Researcher: A tryptophan on a loop of the target lies against both the N-terminal stretch and the second helix of this 67-residue minibinder. The target is an SSCRP protein from Pezizomycotina, or possibly one domain of it.

The target sequence is: MFLSSALTLLTLASTAFAHPSLTPRDAQTVHLTFHGGPASYSMEFAADGVVHQTNNDIAVSIIDAPDYFAQSNCHFVTDGPVAFVSSISPQGVQQLLVGPPQPIRSVSCSGVCLPTYSDCYINGQPQGTCCAGYCAANKCRPWVNPYA

The starting binder is: QIIIPKEEMKEILEDFKKNGLFPFNMDKHQMRELLKNVLSFLEKSEDPEMKKMLKKFAKAMEKELNQ

Predicted structure:
């Protein structure tokens, strides 16, 4: 008979279990600071895919992302071609270097990353990407002493 | 320079003793930053057991970075 039986199985699978939906209350809060030399501005918003306008025209060269994996989980809109390069500041702050420096028009972030000291490995299985820092000895660890 | 806390380094070394470099999950840039800290601890540590583990860890990290 036809391959239509395979399509019926796909339909049943798609209705079997609802995946827990991410809501604004469940989404991680992102803090970003955009630097253009001595000038800067900050933003705070949920990592729920909503687009946020910066409304700021400074030429941004560095974006501090101390608590979220912005390199992969955020989308930054610019007028011109741009490259983002990950870096760690001397103070241990996770950053994106913006080349060439230019205004950032908007940003949206989505996806889950692992908070500091969360398990990044359990029983030899990776659990995801650390929001900041590095994964060592099964935990997401900060680059600097948070108590200093 | 970035200085990883001593207690964090102890936990990392204990895990290395058990599991080697797996399951460390970091790119080579992060590994170089961690290695810089390991070498700093090795230079400054006076604890013979900690120095022994730091030497082994540094050697393993250098080997991994050269692949």

Modeller: That tryptophan is the target's Trp143. Every structure and every effect on binding discussed here comes from a prediction model, not from a laboratory measurement.

Researcher: The starting binder is the incumbent, the best design so far. What does p.Leu34Phe do? Binder Leu34, in helix 2, only grazes Trp143.

Modeller: The design is predicted to bind worse. Phe34 rests against target Tyr134 and Trp143, but binder Gln30 loses its hydrogen bond to the backbone of target Gly133. The ring may gain its place at that bond's expense.

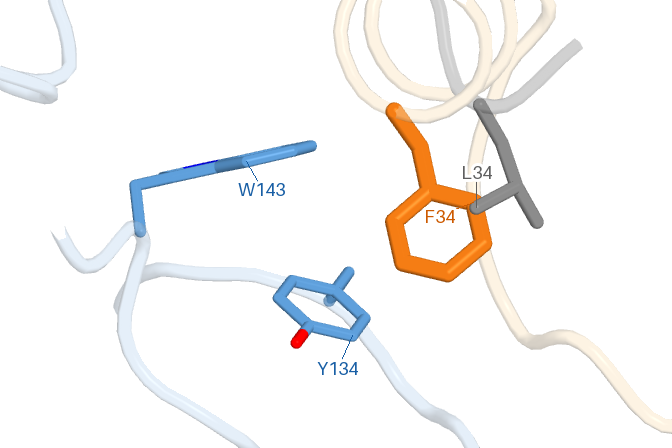
The p.Leu34Phe site, with the old side chain gray, the new one orange, and target Tyr134 and Trp143 blue. These views use one predicted model apiece and draw its polar contacts as dashes; the description keeps to bonds found in a majority of the models.

Researcher: And p.Phe22Ser? Phe22, in the binder's loop between helices 1 and 2, brushes target Tyr121 and Gly124.

Modeller: It is inferior by the score. Ser22 hardly reaches Tyr121, and the backbone hydrogen bond between binder Asn25 and target Cys135 disappears. The phenylalanine perhaps helps shape the loop for that bond.

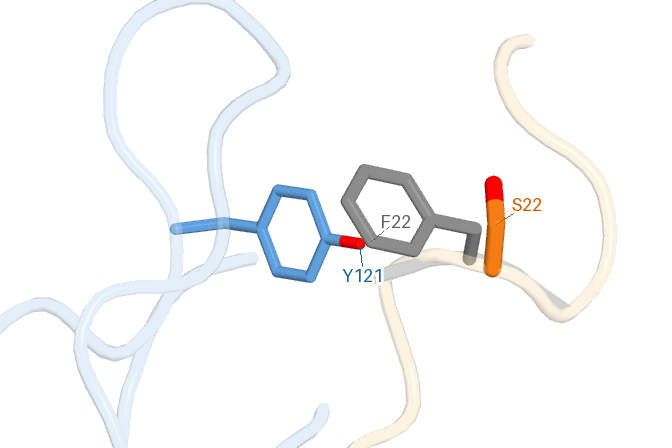
The p.Phe22Ser site beside target Tyr121, with the old binder laid onto the new pose.

Researcher: What about p.Ile2Glu + p.Glu11Thr? Ile2, in the N-terminal loop, sits against target Ile88, Gly92 and Trp143, while Glu11 in helix 1 forms a salt bridge with target Arg141.

Modeller: Predicted binding is far worse, and the binder cannot be placed reliably. A charge in a hydrophobic patch or the loss of an acid beside Arg141 could each be costly, but the pair does not separate them.

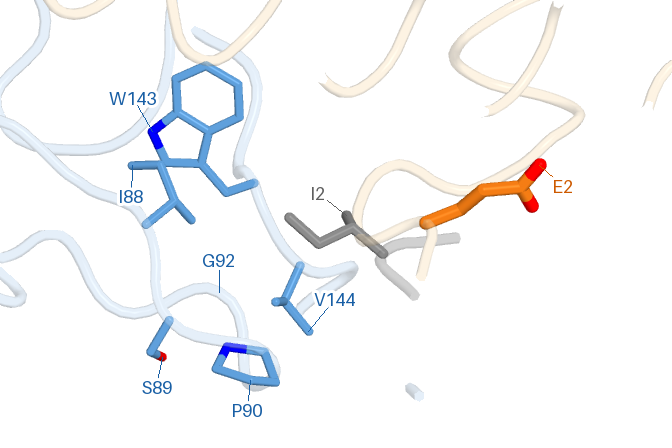
The p.Ile2Glu site with target Ile88, Gly92 and Trp143.

Researcher: How does p.Phe24Val fare? Phe24, in the binder's central loop, leans on target Ala136.

Modeller: By the score, it is inferior to the incumbent. Val24 only skims target Cys135, and binder Asn25 loses both its packing and its backbone bond there. A short, branched side chain may support this loop less well.

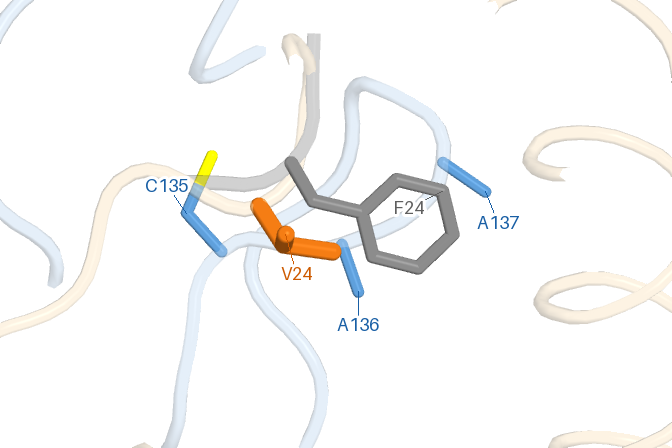
The p.Phe24Val site with target Cys135, Ala136 and Ala137.

Researcher: Take p.Ile2Trp, at the isoleucine that meets target Ile88, Gly92 and Trp143.

Modeller: This design is predicted to bind worse. Trp2 keeps those partners and adds a hydrogen bond to the backbone of target Ser89, yet binder Asn25 loses its bond to Cys135. Accommodating the large ring may shift the binder elsewhere.

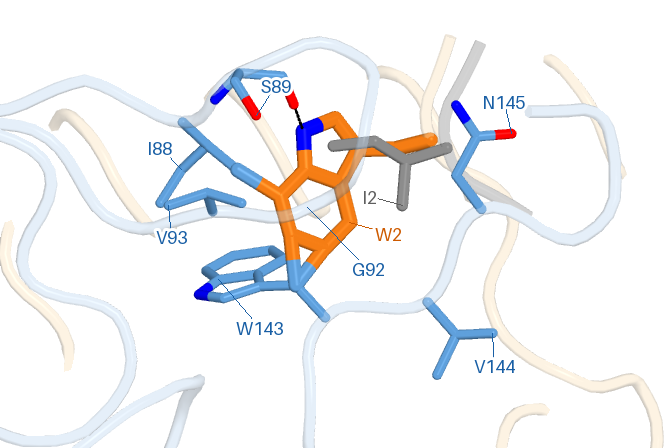
The p.Ile2Trp site with target Ile88, Ser89, Gly92 and Trp143.

Researcher: Binder Glu8, in helix 1, lies against target Tyr117, hydrogen-bonds to it and forms a salt bridge with Arg141. What happens with p.Glu8Ile?

Modeller: The result is far inferior by the score, with no trustworthy arrangement of the complex. Isoleucine can form neither polar interaction, which is the likely cause.

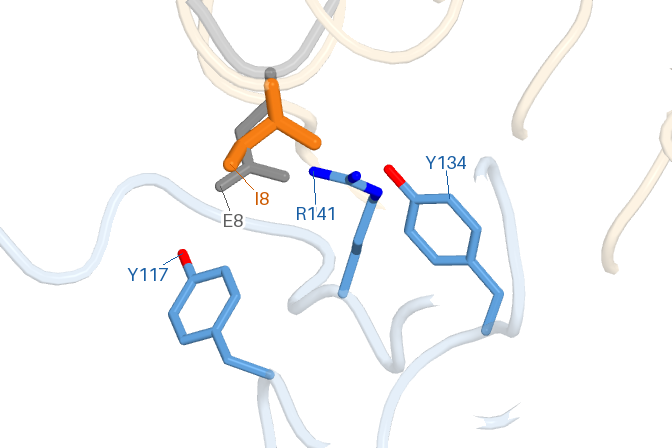
The p.Glu8Ile variant laid onto the earlier pose, with target Tyr117, Tyr134 and Arg141.

Researcher: And p.Glu8Trp, replacing that same partner of Tyr117 and Arg141?

Modeller: It too is predicted to bind far worse, and its placement is uncertain. With both an aliphatic and an aromatic replacement faring badly, the carboxylate is probably what this spot needs.

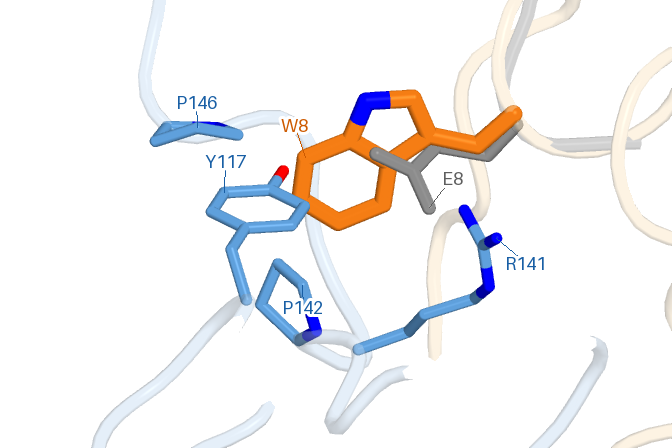
The p.Glu8Trp variant laid onto the earlier pose, with target Tyr117, Arg141 and Pro142.

Researcher: What does p.Ile4Met do? Ile4, in the N-terminal loop, has only glancing contact with target Tyr134 and Trp143.

Modeller: By the score it is far inferior, and no dependable pose emerges. Such light contacts do not explain so large an effect.

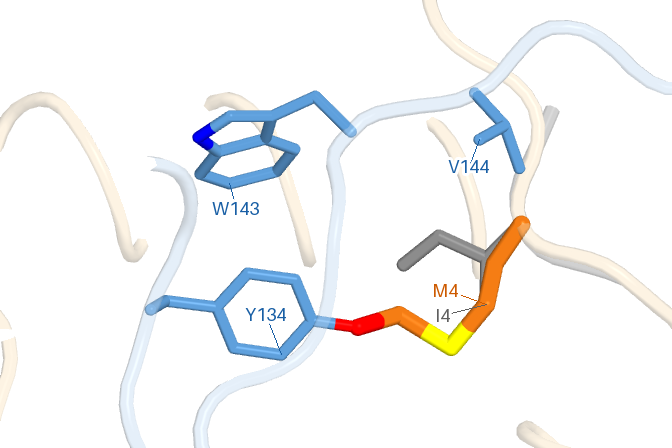
The p.Ile4Met site with target Tyr134, Trp143 and Val144.

Researcher: How about p.Phe24Gln, replacing the ring that rests on target Ala136?

Modeller: Binding is predicted to be worse. Gln24 settles on target Tyr121, binder Pro23 moves from Tyr121 to Ala136, and Asn25 loses its backbone bond to Cys135. The loop seems to reseat itself in a way that sacrifices the bond.

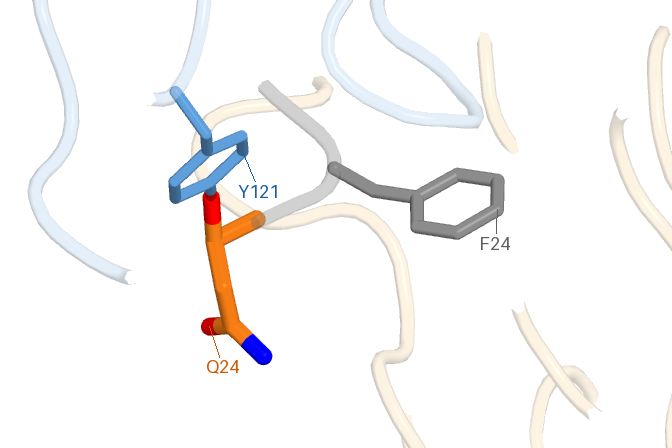
The p.Phe24Gln site beside target Tyr121, with the old binder laid onto the new pose.

Researcher: Ile12, in helix 1, fits against target Ala136 and Arg141. What comes of p.Ile12Phe?

Modeller: That design is predicted to bind far worse, with no reliable position on the target. The ring may be too bulky for the space between the helix and the target's strands.

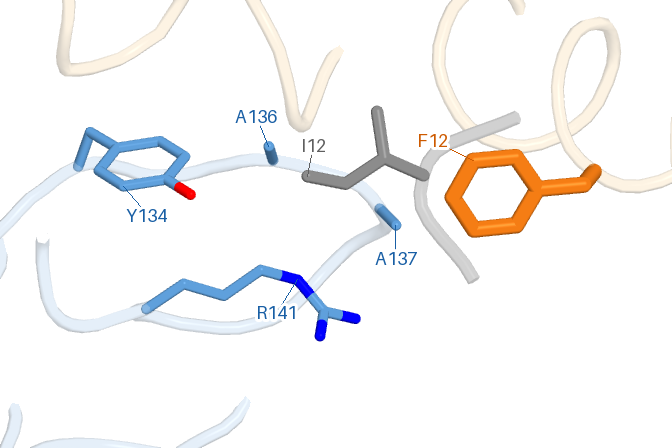
The p.Ile12Phe variant laid onto the earlier pose, with target Tyr134, Ala136, Ala137 and Arg141.

Researcher: What about p.Ile3Val + p.Glu8Asp? Ile3, in the N-terminal loop, grazes target Trp143 and Val144, and Glu8 engages Tyr117 and Arg141.

Modeller: The pair is predicted to bind far better and becomes the incumbent, so both substitutions carry forward. Asp8 keeps the hydrogen bond, the salt bridge and the contact with Tyr117, and now also lies against Arg141. Val3 makes a backbone hydrogen bond with Trp143, and binder Ile2 gains one with target Pro90. A shorter acid may draw the binder closer and let the backbones pair, though neither substitution can be credited alone.

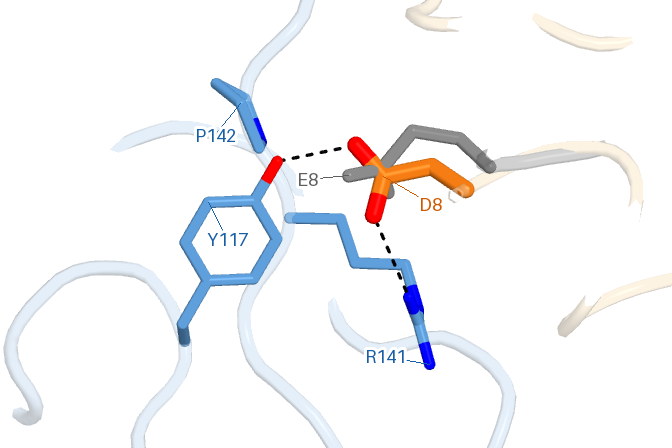
The p.Glu8Asp site with target Tyr117, Arg141 and Pro142.

Researcher: On that incumbent, what does p.Gln1Met + p.His29Leu do? Terminal Gln1 shares a backbone hydrogen bond with target Pro90, and His29 in helix 2 touches target Ile88.

Modeller: The score is about level, so the incumbent stays. Met1 keeps the bond, which needs no particular side chain, and Leu29 spreads across target Ser86, Ser87 and Ile88. The wider contact brings no evident gain in this pairing.

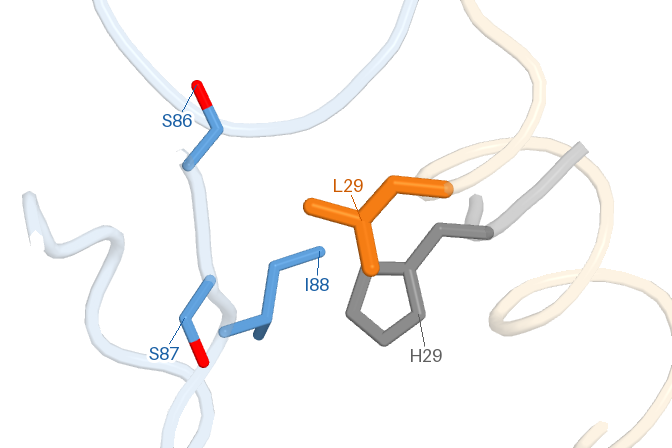
The p.His29Leu site with target Ser86, Ser87 and Ile88.

Researcher: And p.Asn25Thr + p.His29Phe? Here the loop residue Asn25 lies against target Cys135, and His29 against Ile88.

Modeller: Predicted binding is essentially unchanged, and neither substitution is kept. Thr25 touches target Tyr121, and Phe29 covers Ser86, Ser87 and Ile88. Meanwhile binder Ile2 and Val3 lose their backbone bonds to Pro90 and Trp143, and Ile2 leaves Gly92. The gains and losses may cancel.

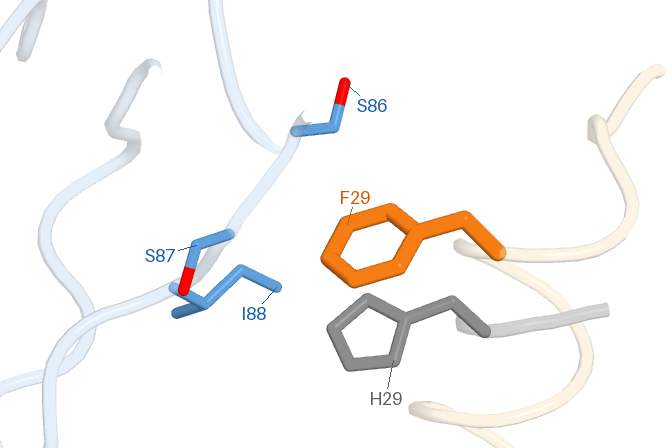
The p.His29Phe site with target Ser86, Ser87 and Ile88.

Researcher: What about p.Phe24Lys? In this incumbent, Phe24 only brushes target Tyr121 and Cys135.

Modeller: It roughly ties by the score and is not carried forward. Lys24 lies along Tyr121 and makes its own backbone bond with Cys135. Binder Glu11 and Met26 gain packing against target Arg141 and Trp143 respectively, while Ile4 loses it at Tyr134. Valine and glutamine each cost a backbone bond to Cys135, so that bond may matter more than the ring, although those designs have a different parent.

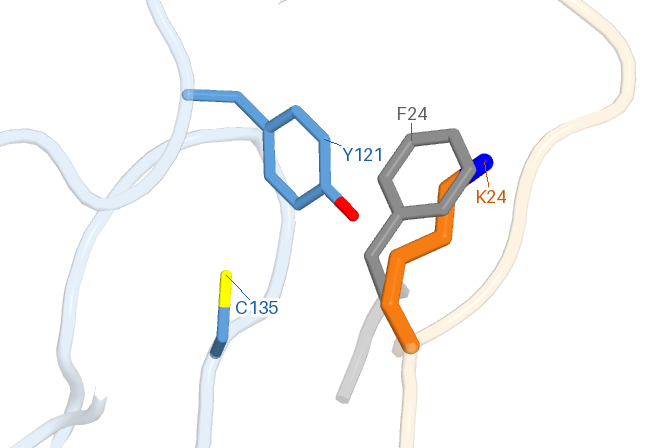
The p.Phe24Lys site with target Tyr121 and Cys135.

Researcher: How does p.His29Ile fare, at the histidine resting on target Ile88?

Modeller: It is superior by the score and becomes the incumbent. Ile29 touches the same Ile88, so the contacts alone do not explain the gain. Its compact, branched shape may suit that hydrophobic neighbour. Hydrophobicity alone may not suffice, since the leucine and phenylalanine designs only tie, though each carries another substitution.

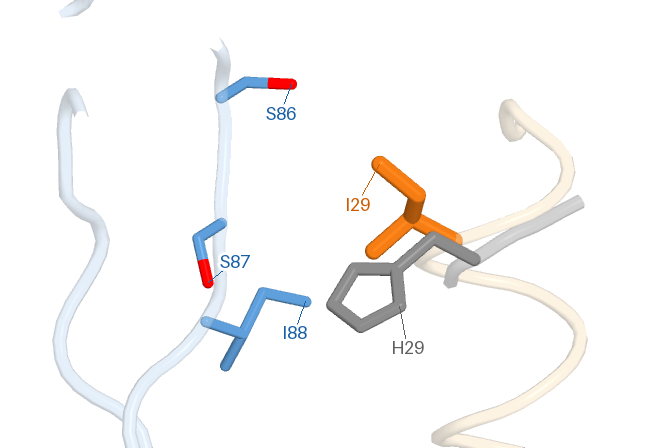
The p.His29Ile site with target Ser86, Ser87 and Ile88.

Researcher: What does p.Leu34Phe do on this background, where Leu34 now sits against target Trp143?

Modeller: It is predicted to bind worse, and leucine stays. Phe34 again reaches Tyr134 and Trp143, while binder Asn25 loses contact with target Tyr121. On both backgrounds the ring costs a contact elsewhere, which suggests that its bulk disturbs the fit.

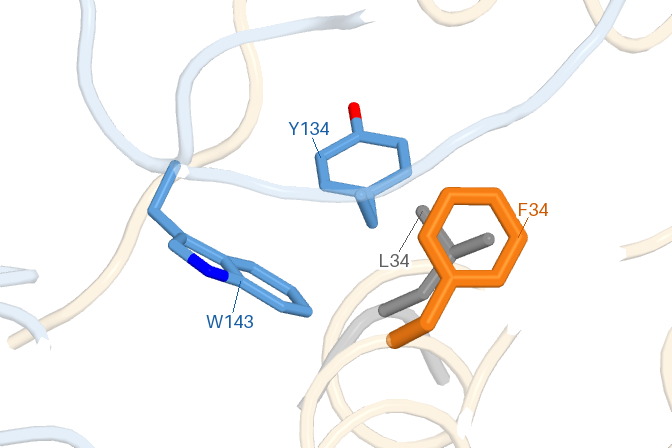
The p.Leu34Phe site with target Tyr134 and Trp143.

Researcher: Which design is best overall?

Modeller: The one with p.Ile3Val + p.Glu8Asp + p.His29Ile. It is predicted to bind far better than the start, and its interface is modelled with confidence.

Its sequence is: QIVIPKEDMKEILEDFKKNGLFPFNMDKIQMRELLKNVLSFLEKSEDPEMKKMLKKFAKAMEKELNQ

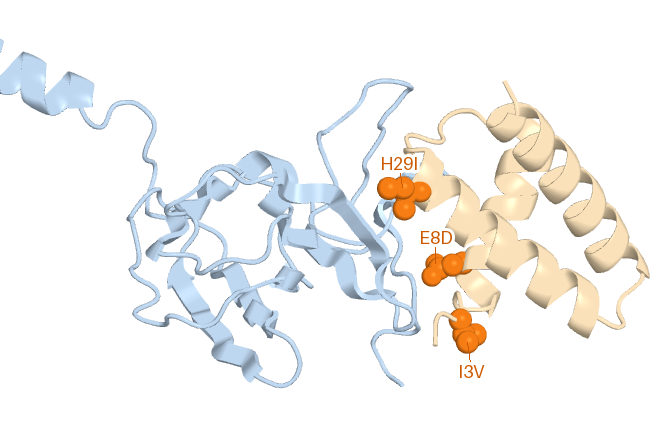
The whole final complex, with the target pale blue, the binder pale orange, and the side chains changed by p.Ile3Val + p.Glu8Asp + p.His29Ile as orange spheres.

Researcher: What does this target want from a binder?

Modeller: The predictions favor an acid at binder position 8, facing target Tyr117 and Arg141, with the best results for aspartate accompanied by Val3. Nearby, binder Glu11 also pairs with Arg141, and the aliphatic Ile12 fits against target Tyr134, Ala136 and Arg141.

They also favor backbone pairing: binder Ile2 with target Pro90, Val3 with Trp143, and the central loop with Cys135. Binder Gln30 adds a hydrogen bond to the backbone of target Gly133. Around target Trp143 and Ile88, medium-sized aliphatic side chains do best, namely isoleucine at binder positions 2, 4 and 29 and leucine at 34.

They disfavor removing the acid at 8, putting large rings at 2, 12 or 34, and valine or glutamine at 24. Even binder residues that scarcely meet the target at the start, such as Ile4 and Phe22, can be costly to replace, and a new contact is worth judging against what the rest of the interface gives up for it.